Engineer: The target is a CBS domain-containing protein from Actinomycetota, possibly just one domain of it, and the binder is an antibody Fv.

Target sequence: MGTLADIVNPDFLTVAPEDTLGEVAERMTQKNVGAVVVKDFGRLIGILTERDMLRAMAARVHTSDARVRQFMTADPITAGADTDLEQAAQIMLDNGFRHLPVVDGATVLGVVSLRRVLGGRRRKPANEPVSEMAPGSAPAPEAA

Starting heavy and light chains: VH: QVQLQESGPGLVKPSETLSLTCTVSGFSISGKPWHWVRQAPGKGLEWLGVIDSKYPTLYNTPFTSRLTISVDTSKNQFSLKLSSVTAADTAVYYCARSGGTEPDHWGQGTLVTVSS VL: EIVLTQSPDFQSVTPKEKVTITCRASQSVSSYLHWYQQKPDQSPKLLIKHASTLESGIPSRFSGSGSGTDFTLTINSLEAEDAATYYCQQGLDAPLTFGQGTKLEIK

The predicted pose of the binder on its target:
Amino acid sequence: MGTLADIVNPDFLTVAPEDTLGEVAERMTQKNVGAVVVKDFGRLIGILTERDMLRAMAARVHTSDARVRQFMTADPITAGADTDLEQAAQIMLDNGFRHLPVVDGATVLGVVSLRRVLGGRRRKPANEPVSEMAPGSAPAPEAA
Amino acid sequence: QVQLQESGPGLVKPSETLSLTCTVSGFSISGKPWHWVRQAPGKGLEWLGVIDSKYPTLYNTPFTSRLTISVDTSKNQFSLKLSSVTAADTAVYYCARSGGTEPDHWGQGTLVTVSS
Amino acid sequence: EIVLTQSPDFQSVTPKEKVTITCRASQSVSSYLHWYQQKPDQSPKLLIKHASTLESGIPSRFSGSGSGTDFTLTINSLEAEDAATYYCQQGLDAPLTFGQGTKLEIK
Repeated sequence: MGTLADIVNPDFLTVAPEDTLGEVAERMTQKNVGAVVVKDFGRLIGILTERDMLRAMAARVHTSDARVRQFMTADPITAGADTDLEQAAQIMLDNGFRHLPVVDGATVLGVVSLRRVLGGRRRKPANEPVSEMAPGSAPAPEAA
Repeated sequence: QVQLQESGPGLVKPSETLSLTCTVSGFSISGKPWHWVRQAPGKGLEWLGVIDSKYPTLYNTPFTSRLTISVDTSKNQFSLKLSSVTAADTAVYYCARSGGTEPDHWGQGTLVTVSS
Repeated sequence: EIVLTQSPDFQSVTPKEKVTITCRASQSVSSYLHWYQQKPDQSPKLLIKHASTLESGIPSRFSGSGSGTDFTLTINSLEAEDAATYYCQQGLDAPLTFGQGTKLEIK
């Protein structure tokens, strides 16, 4: 059975808590990612998702003034790269989130989506061709 | 309009503690990162650490055992204490605020000389 | 620790010429690379933040570019007042680090 190390994409986007939502939304769109890691001088302090951006829009905030720290999920649950995909899926489902930071100690290795974790758990007939999920694709909304 | 001013003794004896205070005016000290940076004469800039009310204080690795940064929100000040100083600690000490990851407002700097 | 290496260390330049200073990071800093000007006996002054965003009040002859590991500060028409030492700084990871500096002098 695979682990998060097998599917994590190291090409993830990192932002600072005092960045504006407008700047971050632009970079998320350009990089085609659904979530970003929020770091305070190298420390993982949060995760910001497309769902969080939607909440900001619903709150009618001015995206040139609103800051990442105001809408991010602070102190996110993380998992190590050795976490198996079944366990990772369970963590995400039990906590109702769709993006999970993958870490090695204090180092962020990347972010995985629930969709990619569930697709990576595929263990059907060994002779069947493997369907690949596109990196950075995480379209489904989070539960509130 | 944000102003930062370093204050403290300009001369410190070897092995003693260097103590500096940064007084902030025109802005509340809460909710922003506040830094200490130093510059030895004729040398480049060296980051010492950062304090923020919402996150743990970070120190540059060589200083973790002898550097303490603290904040006094009632006086709108933050402070630096550097213990066991030597001549290598002679420098201009700057306090600064960052908007994000970039120190954008700096004090004038204060020269601290470590000498017998 | 992310090491920033500037080039050149020193440059003597003629007024009104274009000046280019480079900063290379030992690993990616994304866009968290900032440029400062420091004149003798003064504190550093922020010029460019996030690789390319000009700080308010800074003349438009200053510009910045790059991302990842390679960054450039450009002064498009040098003025006498631009004689100073210039530093790059990364803010992605602690410890925050600065380049070694580039000193510009007027011929």

Where is the site?

Analyst: It centres on target loop residues F41 and G42, flanked by strand residues D40, R43 and I45. Every structure and outcome here is computed, and none is measured. Numbering runs sequentially along each chain.

In the starting design, heavy P33, H35 and V50 and light A94 and L96 surround target F41. Light L92 and A94 form backbone hydrogen bonds with target G42 and F41, respectively, while CDR-H2 lies against the strand residues. To one side, heavy K32 forms a salt bridge with target E18, and light Y32 hydrogen-bonds to target T14, A16, D19 and R27.

Engineer: Taking the best design so far as the parent each time, what does heavy S53R do?

Analyst: It is predicted to be beneficial and is carried forward. Neither serine nor arginine holds a steady target contact from this CDR-H2 position. Nearby, packing against target R43 passes from heavy P56 to heavy Y55, so the loop may settle differently, but no direct contact explains the gain.

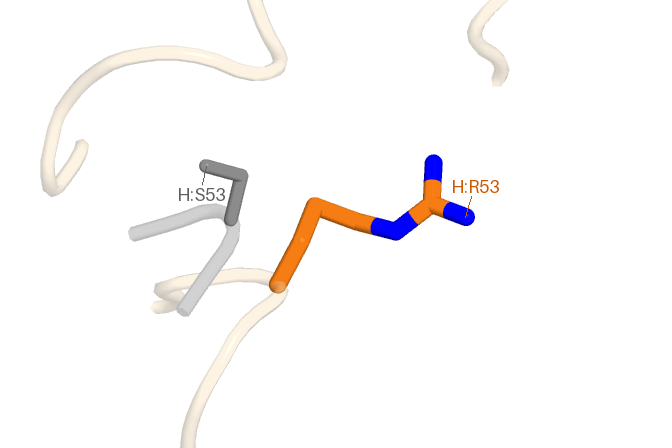
Heavy S53R, with the old side chain gray and the new one orange; target residues, blue in these close-ups, are too distant to appear here. Throughout, dashed lines are the polar contacts of just the one model drawn; the text goes by what most predictions agree on, which may be fewer bonds.

Engineer: What about heavy Y55G, in the same loop?

Analyst: That variant scores far below the parent. The tyrosine rests against target R43 and I45, and with glycine the antibody cannot be placed reliably. A broad ring suits the isoleucine and the arginine's long side chain. Glycine removes that surface and probably loosens the loop too.

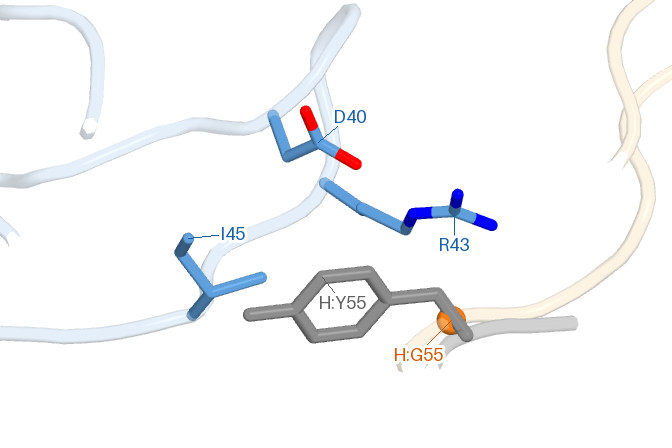
Heavy Y55G laid onto the parent's pose, with target D40, R43 and I45.

Engineer: How does heavy G99Y fare in CDR-H3?

Analyst: It is predicted to be strongly deleterious. The glycine only grazes target E18, and the tyrosine variant has no dependable pose from which to read contacts. The loop may lack room for a ring, or need a backbone shape that glycine adopts easily.

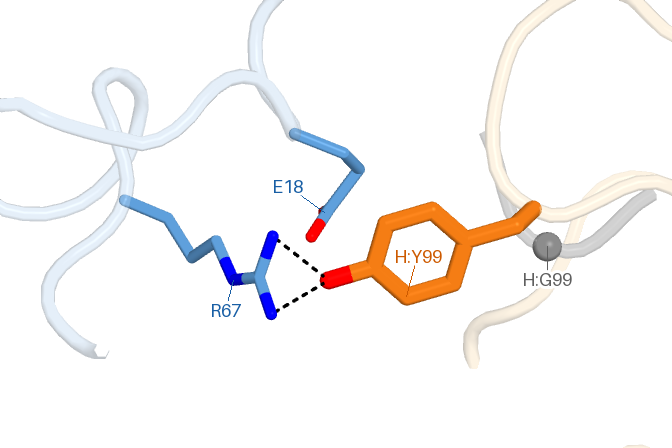
Heavy G99Y, with target E18 and R67.

Engineer: And leucine there, heavy G99L?

Analyst: This scores below the parent, though less severely than tyrosine. Leucine loses the faint contact with target E18 and finds no lasting partner, although heavy T101 now leans on target F41. Both replacements fit the inference that this position favors something small or flexible.

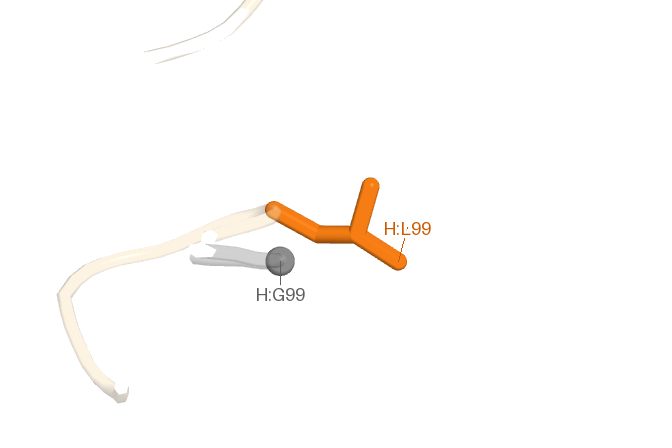
Heavy G99L, with the parent laid onto the new pose and no target residue near enough to draw.

Engineer: Turning to CDR-L3, what happens with light D93Q?

Analyst: It is predicted to improve binding, and it joins heavy S53R in the parent. Aspartate brushes target K39, F41 and G42, whereas glutamine brushes only F41 and G42. Light A94 also stops packing against target F41. No added contact accounts for the gain. Removing a negative charge in the neighborhood of target D40 might help, but that is conjecture.

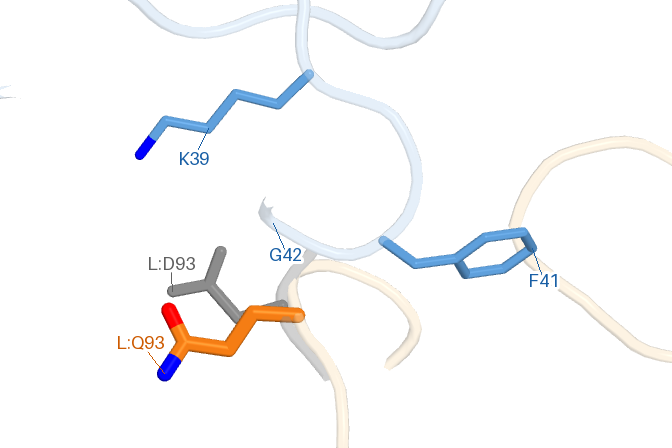
Light D93Q, with target K39, F41 and G42.

Engineer: What is the effect of light G91A?

Analyst: The replacement is predicted to be neutral, so the parent keeps glycine. Either residue only skims target F41 from CDR-L3. Elsewhere, heavy Y55 gains packing against target D40, while light S30 loses a hydrogen bond to target R27. A methyl group seems to be tolerated without adding much.

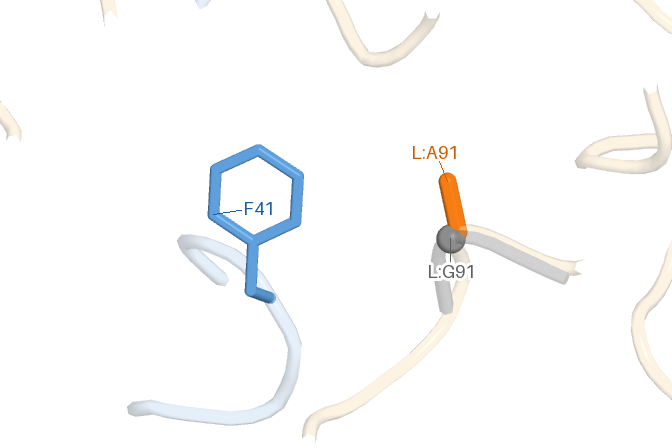
Light G91A beside target F41.

Engineer: Back in CDR-H3, how does heavy G100H compare?

Analyst: It scores far below the parent. Glycine makes glancing contact with target E18 and F41, while histidine presses against E18 and hydrogen-bonds to target R67. Those new contacts do not explain the drop. The cost may lie in fitting a ring into a loop shaped around glycine.

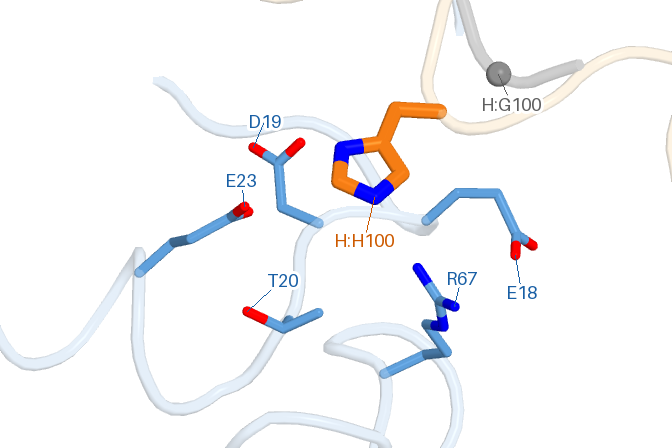
Heavy G100H, with target E18, D19, T20, E23 and R67.

Engineer: What does light A94N do?

Analyst: It is predicted to impair binding severely. The alanine's backbone hydrogen-bonds to that of target F41, and with asparagine no trustworthy arrangement of the complex emerges. Asparagine has the same backbone groups, so its larger, polar side chain presumably disturbs the close approach of CDR-L3.

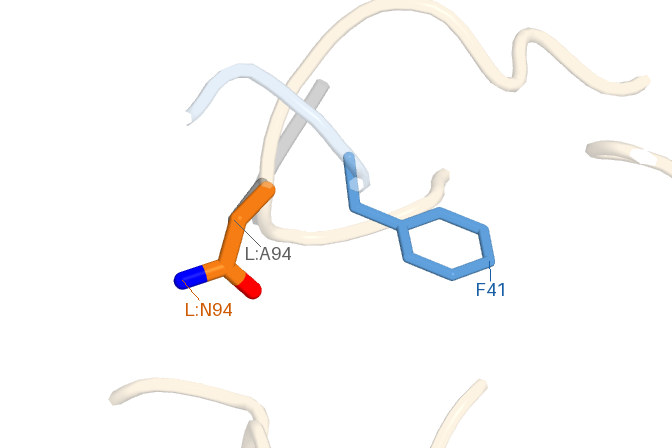
Light A94N beside target F41.

Engineer: And heavy T101G?

Analyst: The prediction is strongly deleterious. Threonine lightly contacts target A16 and F41, and glycine keeps only the touch on F41. The hydrogen bond from light S30 to target R27 also disappears. These are modest changes for so large a drop, which suggests that the branched threonine helps hold CDR-H3 in shape.

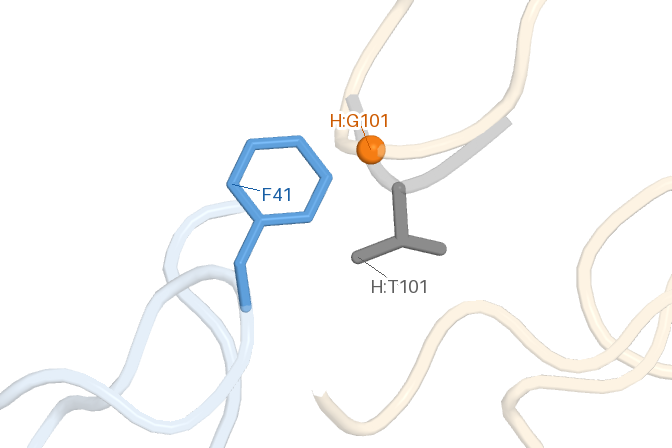
Heavy T101G and target F41, with the parent laid onto the new pose.

Engineer: In CDR-H1, how does heavy P33V turn out?

Analyst: This variant scores below the parent. Proline and valine both sit against target F41, and heavy T101 gains packing there too, so lost contact is not the explanation. Both side chains are nonpolar, but proline also restrains the backbone, which may matter around the target's ring.

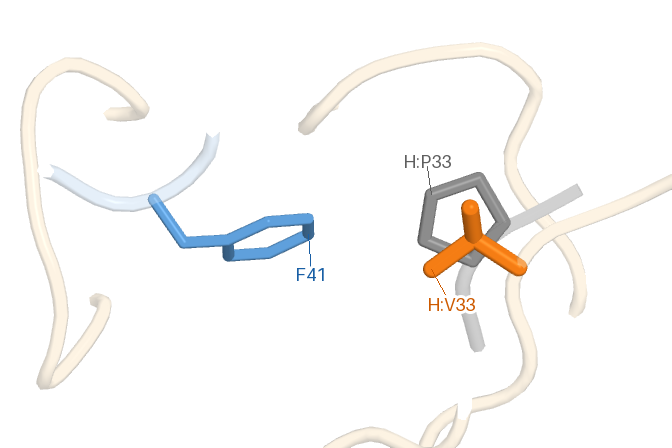
Heavy P33V beside target F41.

Engineer: What about light L96K?

Analyst: Predicted binding is greatly impaired. Leucine lies against target F41 from CDR-L3, whereas the lysine variant has no reliable placement. Leucine offers a nonpolar surface suited to phenylalanine. Lysine would probably bring a charge into that sheltered space, where giving up water is costly.

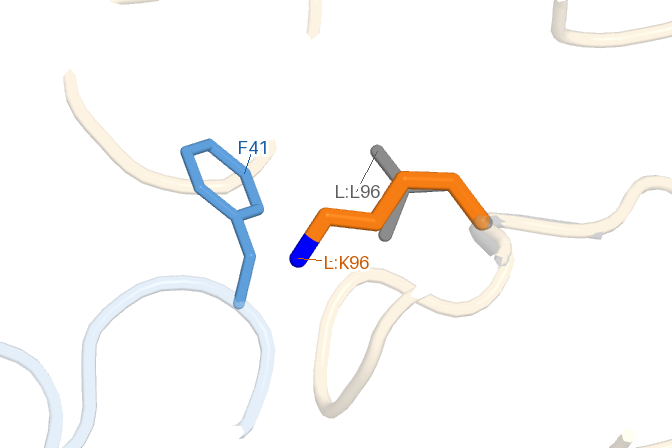
Light L96K laid onto the parent's pose, with target F41.

Engineer: How does heavy Y55G fare now that the parent carries light D93Q?

Analyst: Again it scores far below the parent. Tyrosine still covers target R43 and I45, and without it the pose is again uncertain. The same result in both backgrounds supports a need for this side chain that the light replacement does not relieve.

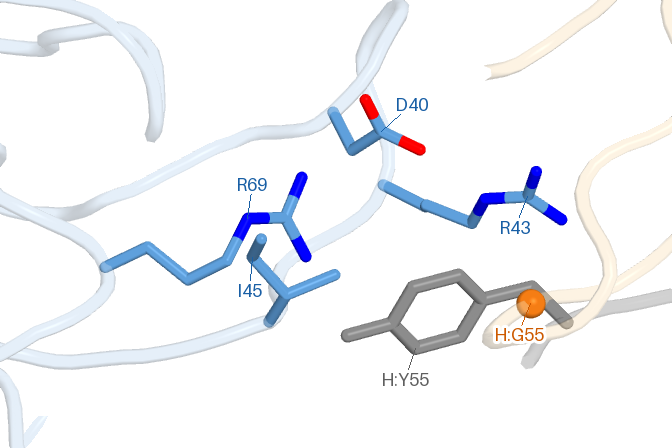
Heavy Y55G laid onto the parent's pose, with target D40, R43, I45 and R69.

Engineer: What happens with heavy H35W?

Analyst: It is predicted to be deleterious. Tryptophan meets target F41 from CDR-H1, as histidine does, and heavy T101 also comes to rest on F41. The contacts offer no clear cause. The larger ring may crowd the pocket, or lack a polar interaction that histidine makes within the antibody.

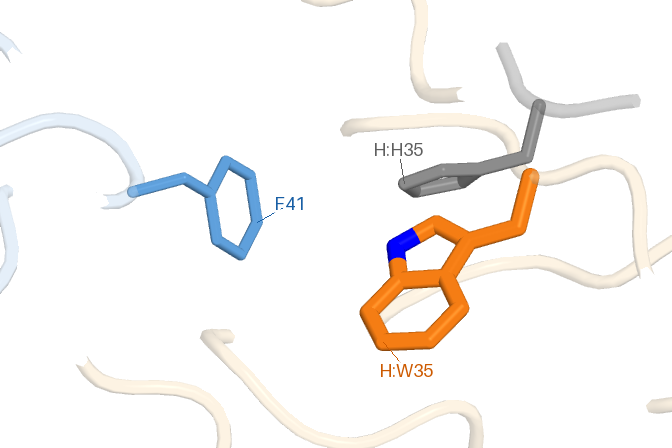
Heavy H35W beside target F41.

Engineer: And heavy T57P, in CDR-H2?

Analyst: That scores above the parent and is carried forward. Threonine has no steady target contact, and proline just reaches target R43. Around it, heavy K32 regains its salt bridge with target E18, and heavy D52 packs against target D40. Less favorably, heavy R53 approaches the like-charged target R69, and packing is lost between heavy L58 and target F41 and between light Y32 and target V15. Proline may stiffen the loop in a shape that suits the site overall.

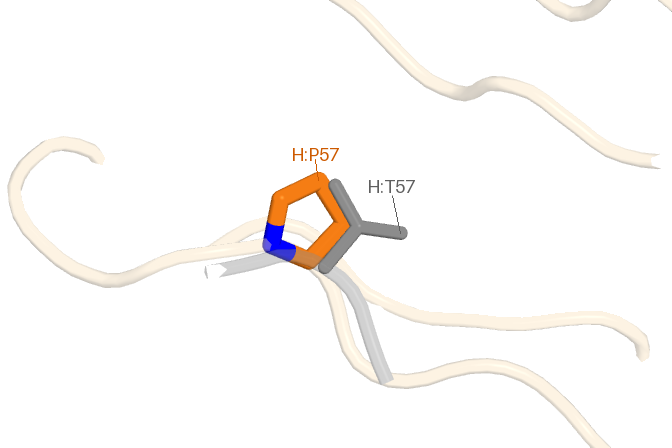
Heavy T57P, with no target residue near enough to draw.

Engineer: On that parent, what does heavy H35F do?

Analyst: It is predicted to impair binding. Phenylalanine keeps the contact with target F41, while heavy D52 loses its packing against target D40 and heavy R53 is no longer close to target R69. Since tryptophan also falls short, an aromatic ring alone seems insufficient. Histidine's smaller size or its polarity could explain both results.

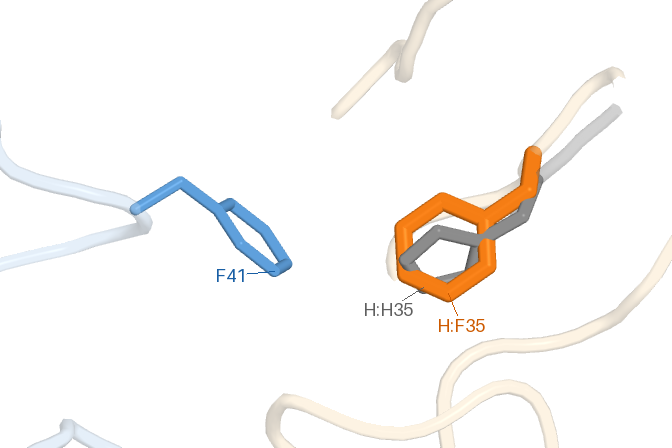
Heavy H35F beside target F41.

Engineer: How does heavy P56N compare?

Analyst: It scores below the parent. Proline's backbone hydrogen-bonds to target R43, which asparagine merely grazes. Heavy D52 gains a salt bridge with that arginine but stops packing against target D40. Heavy Y55 also loses its packing against target R43, and the bridge from heavy K32 to target E18 breaks. Proline plausibly holds CDR-H2 in an arrangement worth more than the new charge pair.

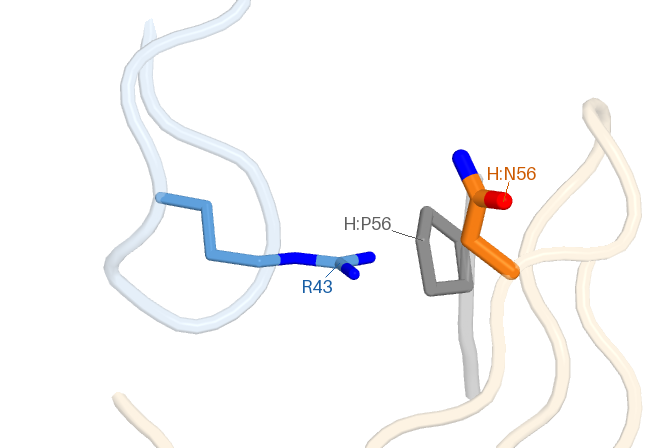
Heavy P56N beside target R43.

Engineer: What is the outcome for heavy G31S?

Analyst: It is predicted to be neutral and is not carried forward. Glycine lies at the fringe of target E18 and R69, and serine retains only slight contact with R69. This edge of CDR-H1 appears to accept a small polar side chain without benefiting from it.

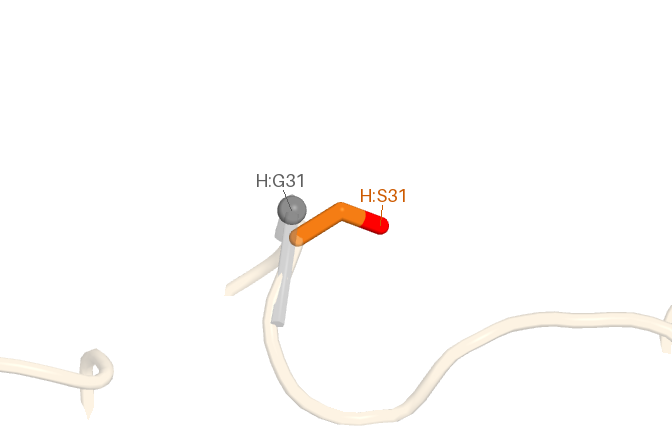
Heavy G31S, with no target residue near enough to draw.

Engineer: Which design is best overall?

Analyst: The one carrying heavy S53R, heavy T57P and light D93Q. It scores far above the start, and its interface is predicted with confidence.

Its sequences are: VH: QVQLQESGPGLVKPSETLSLTCTVSGFSISGKPWHWVRQAPGKGLEWLGVIDRKYPPLYNTPFTSRLTISVDTSKNQFSLKLSSVTAADTAVYYCARSGGTEPDHWGQGTLVTVSS VL: EIVLTQSPDFQSVTPKEKVTITCRASQSVSSYLHWYQQKPDQSPKLLIKHASTLESGIPSRFSGSGSGTDFTLTINSLEAEDAATYYCQQGLQAPLTFGQGTKLEIK

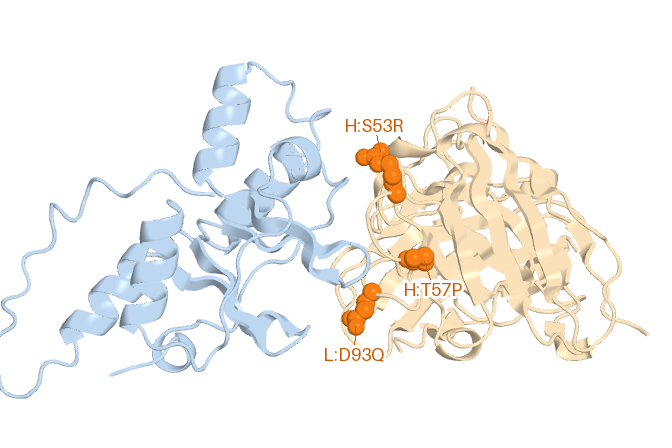
The whole final complex, with the target pale blue, the binder pale orange, and heavy S53R, heavy T57P and light D93Q as orange spheres.

Engineer: So what does this target want from a binder?

Analyst: The predictions favor a close-fitting, largely nonpolar pocket for target F41, formed by heavy P33, H35, V50 and T101 with light L96. Within it, they prefer proline at heavy 33, histidine over larger aromatics at heavy 35, and leucine over lysine at light 96. Light L92 and A94 supply backbone hydrogen bonds to the target loop, with the small alanine preferred to asparagine.

Beside the pocket, they favor the ring of heavy Y55 over target R43 and I45, and prolines at heavy 56 and 57. Arginine at heavy 53 and glutamine at light 93 also help, apparently indirectly. The positive heavy K32 pairs with target E18, heavy L58 rests on target R43, and light Y32 hydrogen-bonds to target A16, D19 and R27, though no variant tests those positions.

The predictions disfavor bulk at heavy G99 and G100, glycine in place of heavy Y55 or T101, and a positive charge at light 96, next to target F41.